Biochemist: The target is a DUF3135 domain-containing protein from Saccharospirillaceae. Where does our antibody Fv sit on it?

Target sequence: MSVTTWDPTQKPNHPELTRVRGWTAQAWPSADALVQLSDDDRHTLQAWITLDWTLWEPVISQLTASELVHLMQLMTLAEGHIGGCDAGAKSTVIHAFRQHKAKFGAPDKELVRWIKANTQNRFLPYGPVL

Starting Fv: VH: QVQLQQPGTDLVKPGASVKLSCKASGYTFTTYWIHWVKQRPGQGLEWIGNIKPKNGSTNQNEKFKNKATLTVDKSSSTAYMHLSSLTSEDSAVYYCAIDDWEGNYWGQGTTLTVSS VL: DIVMTQSQKFMSTSVGDRVSVTCKASQNVYFFLAWYQQKPGQSPKALIYSLDDRASGVPDRFTGSGSGTDFTLTISDVQSEDLTEYFCEQAYSKYPTFGGGTKLEIK

The two are predicted to dock like this:
Amino acid sequence: MSVTTWDPTQKPNHPELTRVRGWTAQAWPSADALVQLSDDDRHTLQAWITLDWTLWEPVISQLTASELVHLMQLMTLAEGHIGGCDAGAKSTVIHAFRQHKAKFGAPDKELVRWIKANTQNRFLPYGPVL
Amino acid sequence: QVQLQQPGTDLVKPGASVKLSCKASGYTFTTYWIHWVKQRPGQGLEWIGNIKPKNGSTNQNEKFKNKATLTVDKSSSTAYMHLSSLTSEDSAVYYCAIDDWEGNYWGQGTTLTVSS
Amino acid sequence: DIVMTQSQKFMSTSVGDRVSVTCKASQNVYFFLAWYQQKPGQSPKALIYSLDDRASGVPDRFTGSGSGTDFTLTISDVQSEDLTEYFCEQAYSKYPTFGGGTKLEIK
């Protein structure tokens, strides 16, 4: 076990609620909307989108129905258009979908079709199928 | 309504090749991955691979990478699986399937018999 | 590959009983576990997705449970149409794998 020097500017290795709420305050209807992301946002997404579900759960559990929909949109597009964001079976979209279903009922069929049309990830949006 | 139409039977000789078809209707063909599944009597189900019709991307079980080739024809909304160098081990029912929000949709399966 | 094992190939039961079909994964598959029913001459029918979500139109007498590597399909109040074959399936790894199946038979 090694000891590293303190660096107070080091970013946390977990998603942060305030940052995620900032992203999910708006809809993400197409890849064109991704131009709104700053370079810092893109690097943060790259660092967070592949993190384990246990790190995402504290944030996702606090989101409203509309914030969960916006998160599913953003992460679907990020996986397809931002390098280093391929998440496979561990995609945050799946976790957000499960949270929405559990707390607020099943997401709209239109959202499901939109996700499937905008992803190459075979697991989206609802997890284990063929 | 979603339908996946497959021919009911095909009989072929060892060493030959066959191209199995799966014609889709009732949904936007380019949206969903199409899966292929093999079932031999008493041996359960084996996933062969899938294809995304929008761009032709595939994933395949390594067991089948030299046996099966997956393609699509978007103009006819049809997926194909080409099986090569047929042996008796290839005698099986072959299904195509898609996942949708409301559940799986499966073709009725093609029974392939490889017989001398 | 993740090996899915259904240790009982056949199980005997009676109409009205409660029966549990088990499935074991060779490694953790989290909640990426499904159950399929297949009647003779028919294609498979999905019963349970994502560990415990019933597919559309599936009666509530079918329940899925378990975690990690050990999974159970429970059928309460068994009906005559339930006396058929059941497969578990994992979709966690890069491609799905299926259990060998369990046939429910009349006692």
């Amino acid at each position: 076990m090694s000891v590293t020097t303190w660096d107070p500017t080091q970013k946390p290795n977990h998603p942060e609620l305030t940052r995620v709420r900032g992203w999910t305050a708006q809809a993400w209807p197409s890849a064109d909307a991704l131009v709104q992301l700053s370079d810092d946002d893109r690097h943060t997404l790259q660092a967070w989108i592949t993190l384990d579900w246990t790190l995402w759960e504290p944030v996702i559990s606090q989101l409203t129905a509309s914030e969960l929909v916006h998160l599913m949109q953003l992460m679907t597009l990020a996986e397809g258009h931002i390098g280093g964001c391929d998440a496979g079976a561990k995609s945050t979209v799946i976790h957000a979908f499960r949270q929405h279903k559990a707390k607020f009922g099943a997401p709209d069929k239109e959202l499901v079709r939109w996700i499937k049309a905008n992803t190459q990830n075979r697991f989206l949006p609802y997890g284990p199928v063929l | 309504q979603v339908q996946l139409q497959q021919p009911g039977t095909d009989l072929v000789k060892p060493g030959a090749s066959v191209k199995l078809s799966c014609k889709a209707s009732g949904y936007t063909f380019t949206t969903y991955w199409i899966h292929w599944v093999k079932q031999r009597p008493g041996q359960g189900l084996e996933w062969i691979g899938n294809i995304k019709p929008k761009n032709g991307s595939t994933n395949q079980n390594e067991k089948f990478k030299n046996k099966a080739t997956l393609t699509v024809d978007k103009s006819s909304s049809t997926a194909y699986m080409h099986l090569s160098s047929l042996t008796s081990e290839d005698s099986a029912v072959y299904y195509c399937a898609i996942d949708d929000w409301e559940g799986n949709y499966w073709g009725q399966g093609t029974t392939l018999t490889v017989s001398s | 590959d993740i090996v899915m094992t259904q240790s009982q190939k056949f199980m005997s039961t009676s109409v009205g009983d409660r029966v549990s079909v088990t499935c074991k994964a060779s490694q953790n598959v989290y909640f990426f576990l499904a159950w399929y029913q297949q009647k003779p001459g028919q294609s498979p029918k999905a019963l349970i997705y994502s560990l415990d979500d019933r597919a559309s139109g599936v009666p509530d007498r079918f329940t899925g449970s378990g975690s990690g590597t050990d999974f159970t399909l429970t059928i309460s109040d068994v009906q005559s149409e339930d006396l058929t074959e059941y497969f578990c399936e994992q979709a966690y790894s890069k491609y799905p794998t299926f259990g060998g199946g369990t046939k429910l038979e009349i006692k």

Structural biologist: Mainly on helices and loops near the C-terminus, out to the terminal Leu130. The structures and all effects on binding are computed judgments of a modelled interface, not measurements. Binder residues carry HC or LC, for heavy or light chain, and the rest are the target's. Numbering is sequential along each chain. The starting design is our first reference.

Biochemist: What does LC S50Y/K94W do?

Structural biologist: It underperforms in silico. LC Ser50 hydrogen-bonds to the Tyr126 backbone, and the LC Lys94 backbone to Arg122. The variant has no reliable pose, so crowding by the new rings is only a guess.

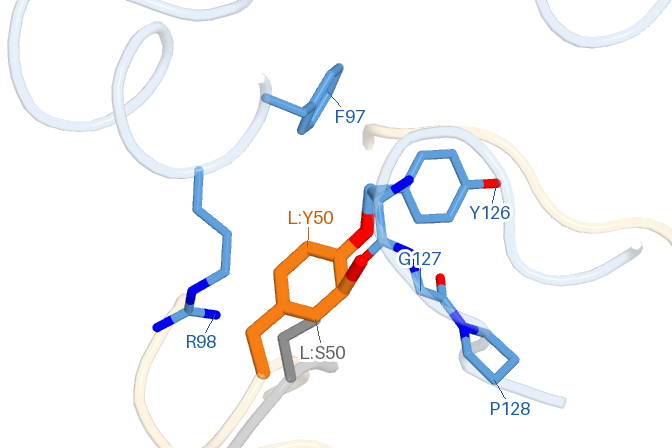
LC S50Y near target Arg98 and Tyr126, with the old side chain gray, the new one orange and target residues blue. Each close-up shows one of several predicted models, with close polar atoms joined by dashes; only those that persist from model to model count as bonds in the text.

Biochemist: And HC W33D with LC P96M?

Structural biologist: The pair is predicted to be tolerated but isn't kept. HC Asp33 loses the tryptophan's hold on Gln120 and Arg122, while LC Met96 still meets Leu130. New LC contacts with Tyr126 and Arg122 may offset the HC losses, which extend to Lys116 and Thr119.

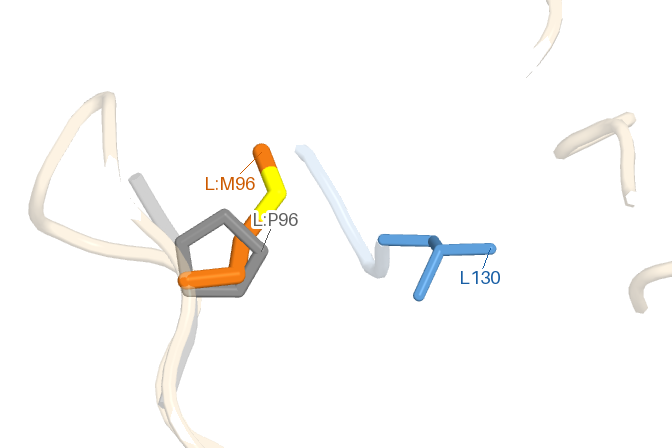
LC P96M beside target Leu130, with the old binder laid onto the new pose.

Biochemist: What about HC D99N/E102M, in CDR-H3?

Structural biologist: Predicted affinity is lower. HC Asn99 stays against Val129 but lacks the aspartate's hydrogen bond to the Leu130 backbone, and HC Met102 gives up the salt bridge to Lys109. Removing two negative charges may suit this basic surface poorly.

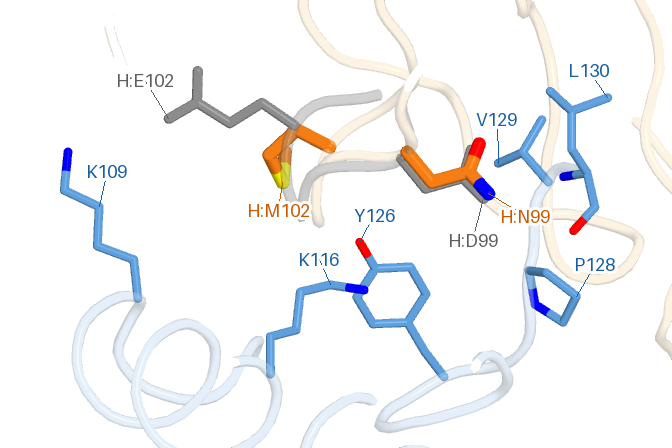
HC D99N/E102M with target Lys109, Val129 and Leu130.

Biochemist: How does HC S57N with LC P96V fare?

Structural biologist: It outperforms in silico and becomes the reference. The contacts don't explain why: HC residue 57 only grazes Gln120 either way, LC Val96 rests on Leu130 as proline does, and HC Asp99 even loses its bond to Leu130.

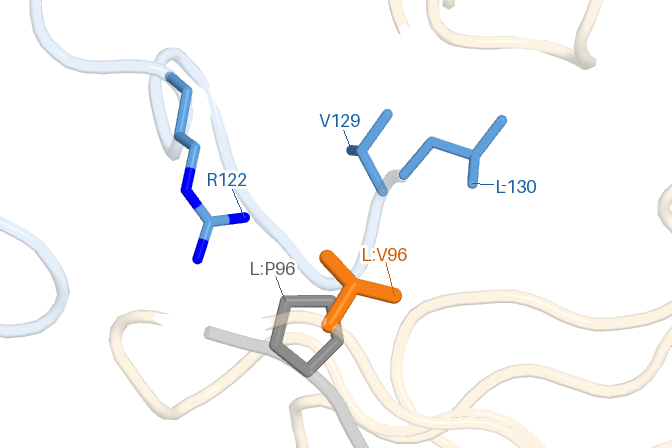
LC P96V with target Arg122, Val129 and Leu130.

Biochemist: And HC N55L, in CDR-H2?

Structural biologist: Predicted affinity is about the same, so the reference stands. Leucine trades a hydrogen bond to Gln120 for packing against it. HC Asn57 now bonds to Gln120, and HC Asp99 to Lys116 and Tyr126, perhaps compensating.

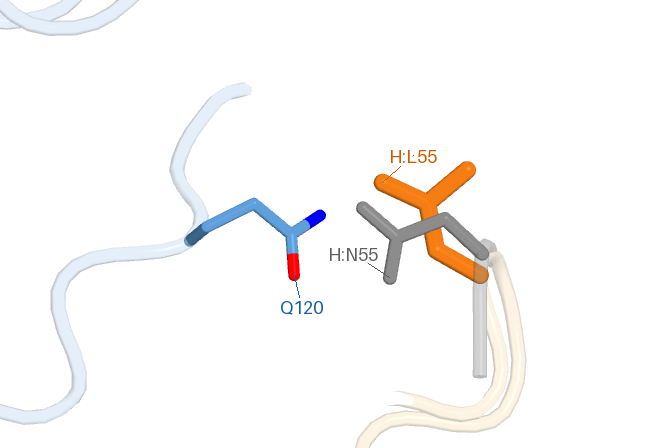
HC N55L beside target Gln120.

Biochemist: What happens with LC F32D/D53E?

Structural biologist: It is expected to be a much weaker binder. LC Phe32 nestles among Ala89, Ile94, Phe123, Gly127 and Pro128, whereas LC Asp53 only skims Lys101 and Tyr126. The variant can't be placed reliably, but burying a charge in that nonpolar patch is a plausible cost.

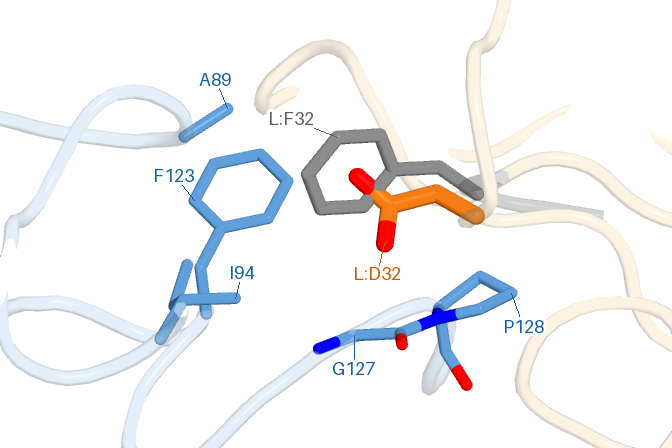
LC F32D laid onto the earlier design's pose, among target Ala89, Ile94 and Phe123.

Biochemist: And HC W33F/K52N?

Structural biologist: It is predicted to be severely damaging. HC Phe33 keeps Arg122 but loses Gln120, having no ring NH to donate to that backbone. HC Asn52 bonds to Gln120 instead of the Lys116 and Thr119 backbones. HC Lys54 takes over those bonds, apparently without making up the loss. Neither mutation can be blamed alone.

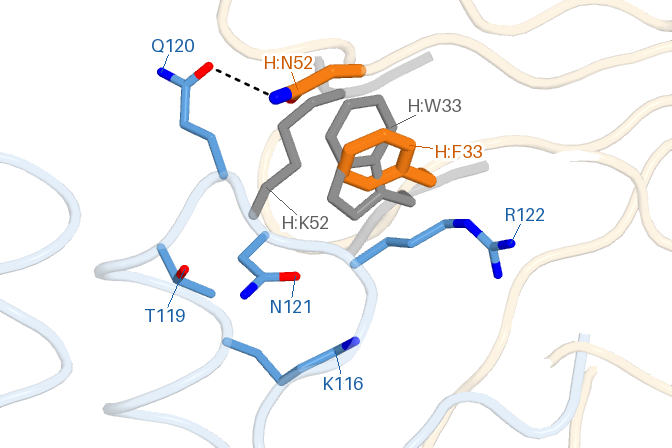
HC W33F/K52N with target Lys116, Thr119, Gln120 and Arg122.

Biochemist: What about HC D99T?

Structural biologist: Predicted affinity is far lower. HC Asp99 lies against Val129, and with threonine no dependable pose emerges. This single mutation suggests that the position needs aspartate's charge or shape, or has no room for branching close to the backbone.

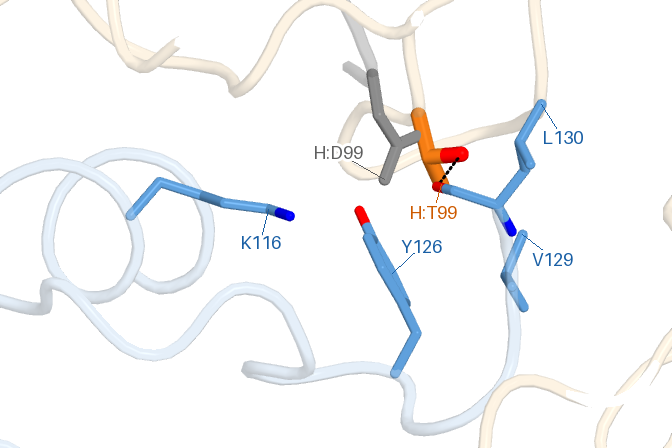
HC D99T with target Lys116, Tyr126, Val129 and Leu130.

Biochemist: And LC L33M, in CDR-L1?

Structural biologist: It is level in silico and isn't kept. Neither side chain makes lasting contact with the target, which probably explains why this hydrophobic swap matters little.

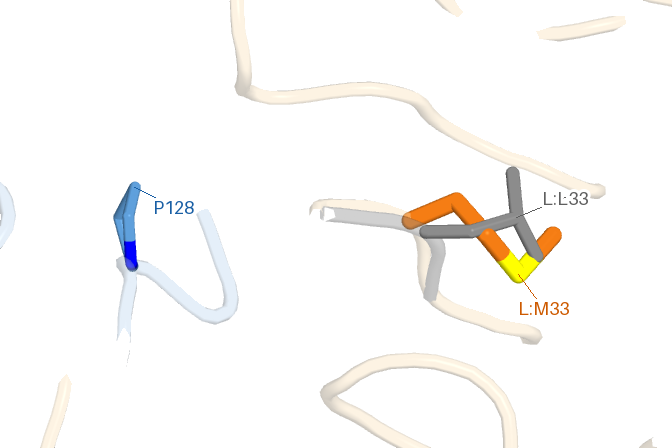
LC L33M with target Pro128.

Biochemist: What does the charge reversal LC K94E do?

Structural biologist: It is predicted to be tolerated, leaving the reference unchanged. Lysine and glutamate both merely brush Arg122, so the opposite charge earns no salt bridge.

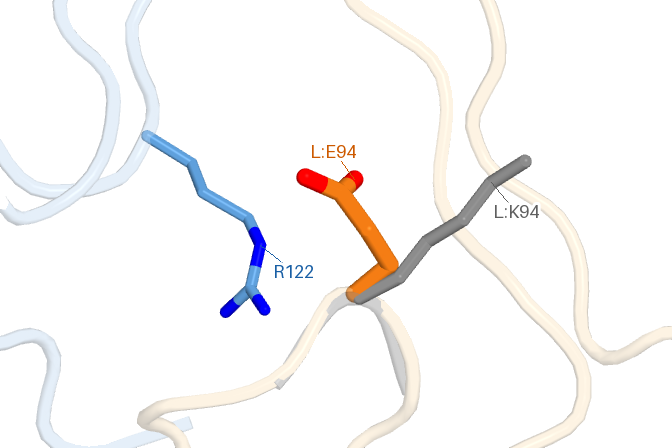
LC K94E beside target Arg122.

Biochemist: And HC N55L together with LC Y49M?

Structural biologist: Expected binding is similar, and neither is kept. HC Leu55 again leans on Gln120 while HC Asn57 bonds to it, though HC Trp33 lets go of it. In the framework, LC Met49 contacts Val129 where tyrosine meets Tyr126. The gains and losses seem to cancel.

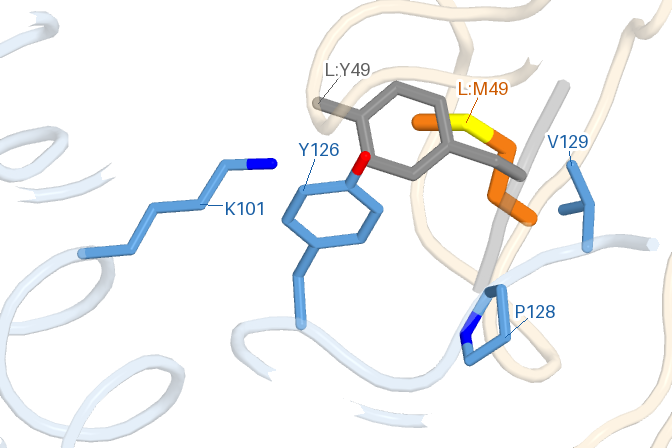
LC Y49M with target Tyr126 and Val129.

Biochemist: How about LC A34W/V96Y?

Structural biologist: It underperforms badly in silico. LC Ala34 has no stable target contact, and LC Val96 sits against Leu130. Two large aromatics may overfill the space around the target's tail or disturb chain pairing, but there is no trustworthy pose to check.

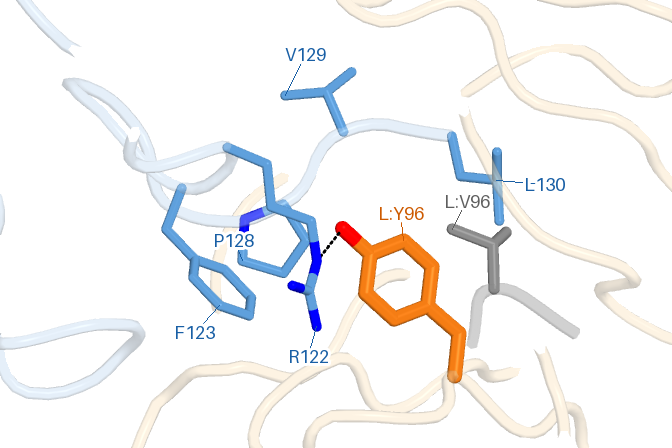
LC V96Y with target Arg122, Pro128 and Leu130.

Biochemist: And LC F32P?

Structural biologist: It is expected to be a far weaker binder, with no convincing pose. Proline probably can't cover the patch around Ile94 and Phe123 as the phenyl ring does, and it may also distort CDR-L1.

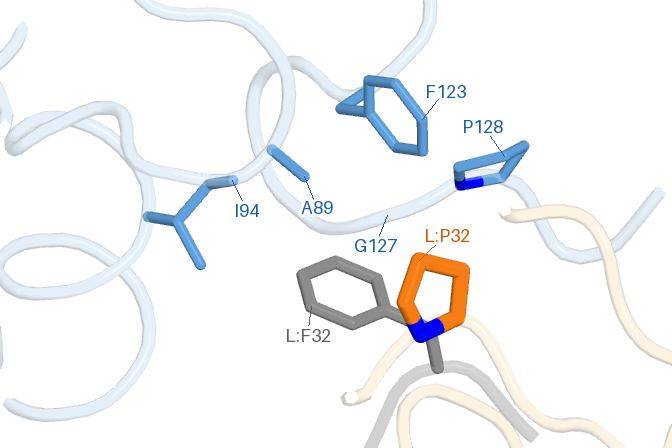
LC F32P among target Ala89, Ile94, Phe123 and Pro128.

Biochemist: What about HC N57S/E102D?

Structural biologist: Predicted affinity hardly moves, so the reference stays. The shorter side chains lose marginal contacts with Gln120 and Lys109, respectively, while HC Asp99 and LC Glu89 pick up Leu130. Restoring serine without evident cost hints that HC Asn57 is dispensable.

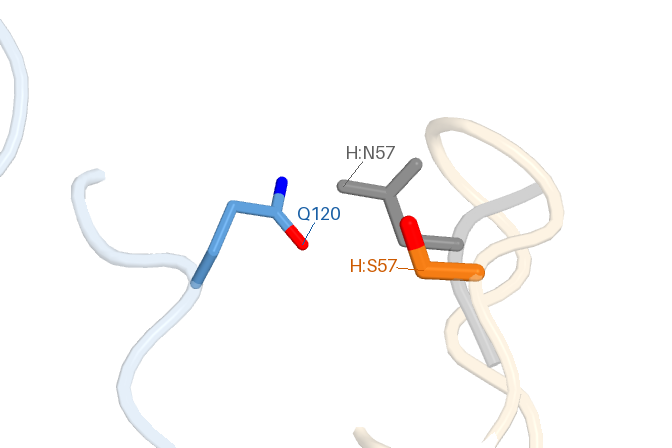
HC N57S beside target Gln120.

Biochemist: And HC W101D with LC Y30R?

Structural biologist: This variant is expected to be a stronger binder and becomes the reference. HC Trp101 lies against Phe97, Ala106, Val112 and Tyr126; aspartate keeps only Val112 but adds a salt bridge to Arg113. LC Arg30 hydrogen-bonds to the Ala89 backbone, where tyrosine has no lasting contact. Either new link may outweigh the lost packing and a lost bond from HC Trp33 to Gln120.

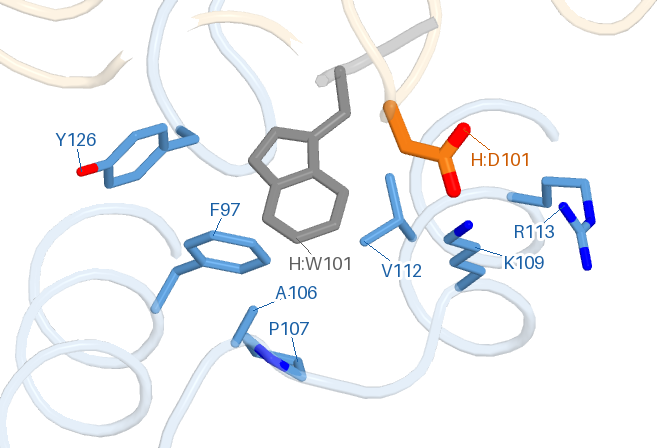
HC W101D with target Phe97, Val112, Arg113 and Tyr126.

Biochemist: What does HC K52H do?

Structural biologist: Predicted affinity is higher, making this the reference. Lysine bonds to the Lys116 and Thr119 backbones and touches Gln120; histidine both packs against Gln120 and hydrogen-bonds to it. HC Trp33 also regains its bond to that backbone, so the compact polar ring may fit this loop better.

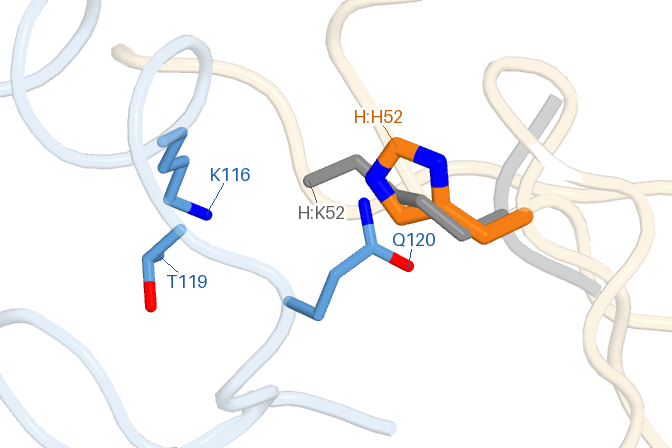
HC K52H with target Lys116, Thr119 and Gln120.

Biochemist: And HC D99M/N104I?

Structural biologist: It is predicted to be very damaging. HC Asp99 here bonds to the Val129 and Leu130 backbones, while methionine offers only packing against Tyr126 and Val129. HC Ile104 loses the asparagine's contact with Val129, and the loop's backbone bonds to Lys116 vanish. Nonpolar side chains seem a poor substitute for this polar network.

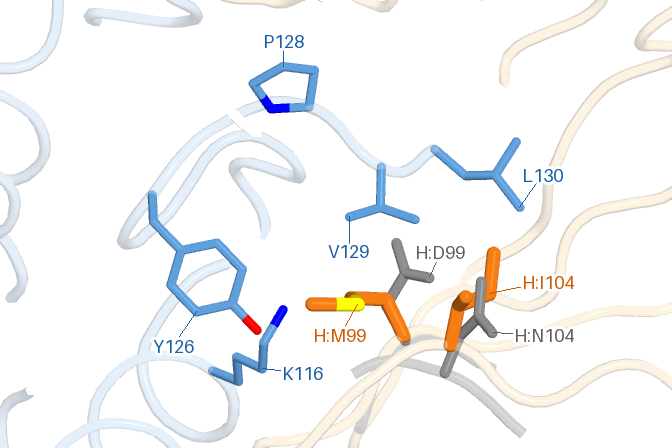
HC D99M/N104I with target Lys116, Tyr126, Val129 and Leu130.

Biochemist: Which design comes out best overall?

Structural biologist: The one carrying HC K52H/S57N/W101D and LC Y30R/P96V. It far outperforms the start in silico, and its interface is predicted with confidence.

Final Fv: VH: QVQLQQPGTDLVKPGASVKLSCKASGYTFTTYWIHWVKQRPGQGLEWIGNIHPKNGNTNQNEKFKNKATLTVDKSSSTAYMHLSSLTSEDSAVYYCAIDDDEGNYWGQGTTLTVSS VL: DIVMTQSQKFMSTSVGDRVSVTCKASQNVRFFLAWYQQKPGQSPKALIYSLDDRASGVPDRFTGSGSGTDFTLTISDVQSEDLTEYFCEQAYSKYVTFGGGTKLEIK

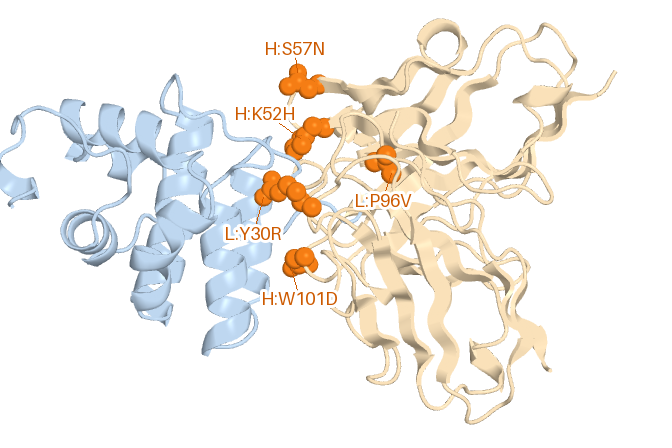
The whole final complex, target pale blue and binder pale orange, with side chains that differ from the start as orange spheres.

Biochemist: So what does this target want from a binder?

Structural biologist: The predictions favor an aromatic LC Phe32 on the nonpolar patch around Ile94 and Phe123, aspartate at HC 99 beside the target's tail, and a modest hydrophobic residue such as LC Val96 against Leu130. Around Gln120 they favor rings that can also hydrogen-bond, HC His52 and HC Trp33, although one paired variant tolerates losing that tryptophan. An acidic HC Asp101 facing Arg113 and a long donor, LC Arg30, reaching Ala89 are favored as a pair.

HC 55, LC 33 and LC 94 accept the substitutions tried. The predictions argue against replacing HC Asp99 or LC Phe32, against combining HC Phe33 with HC Asn52, and against pairs of bulky aromatics at LC 34 and 96 or LC 50 and 94.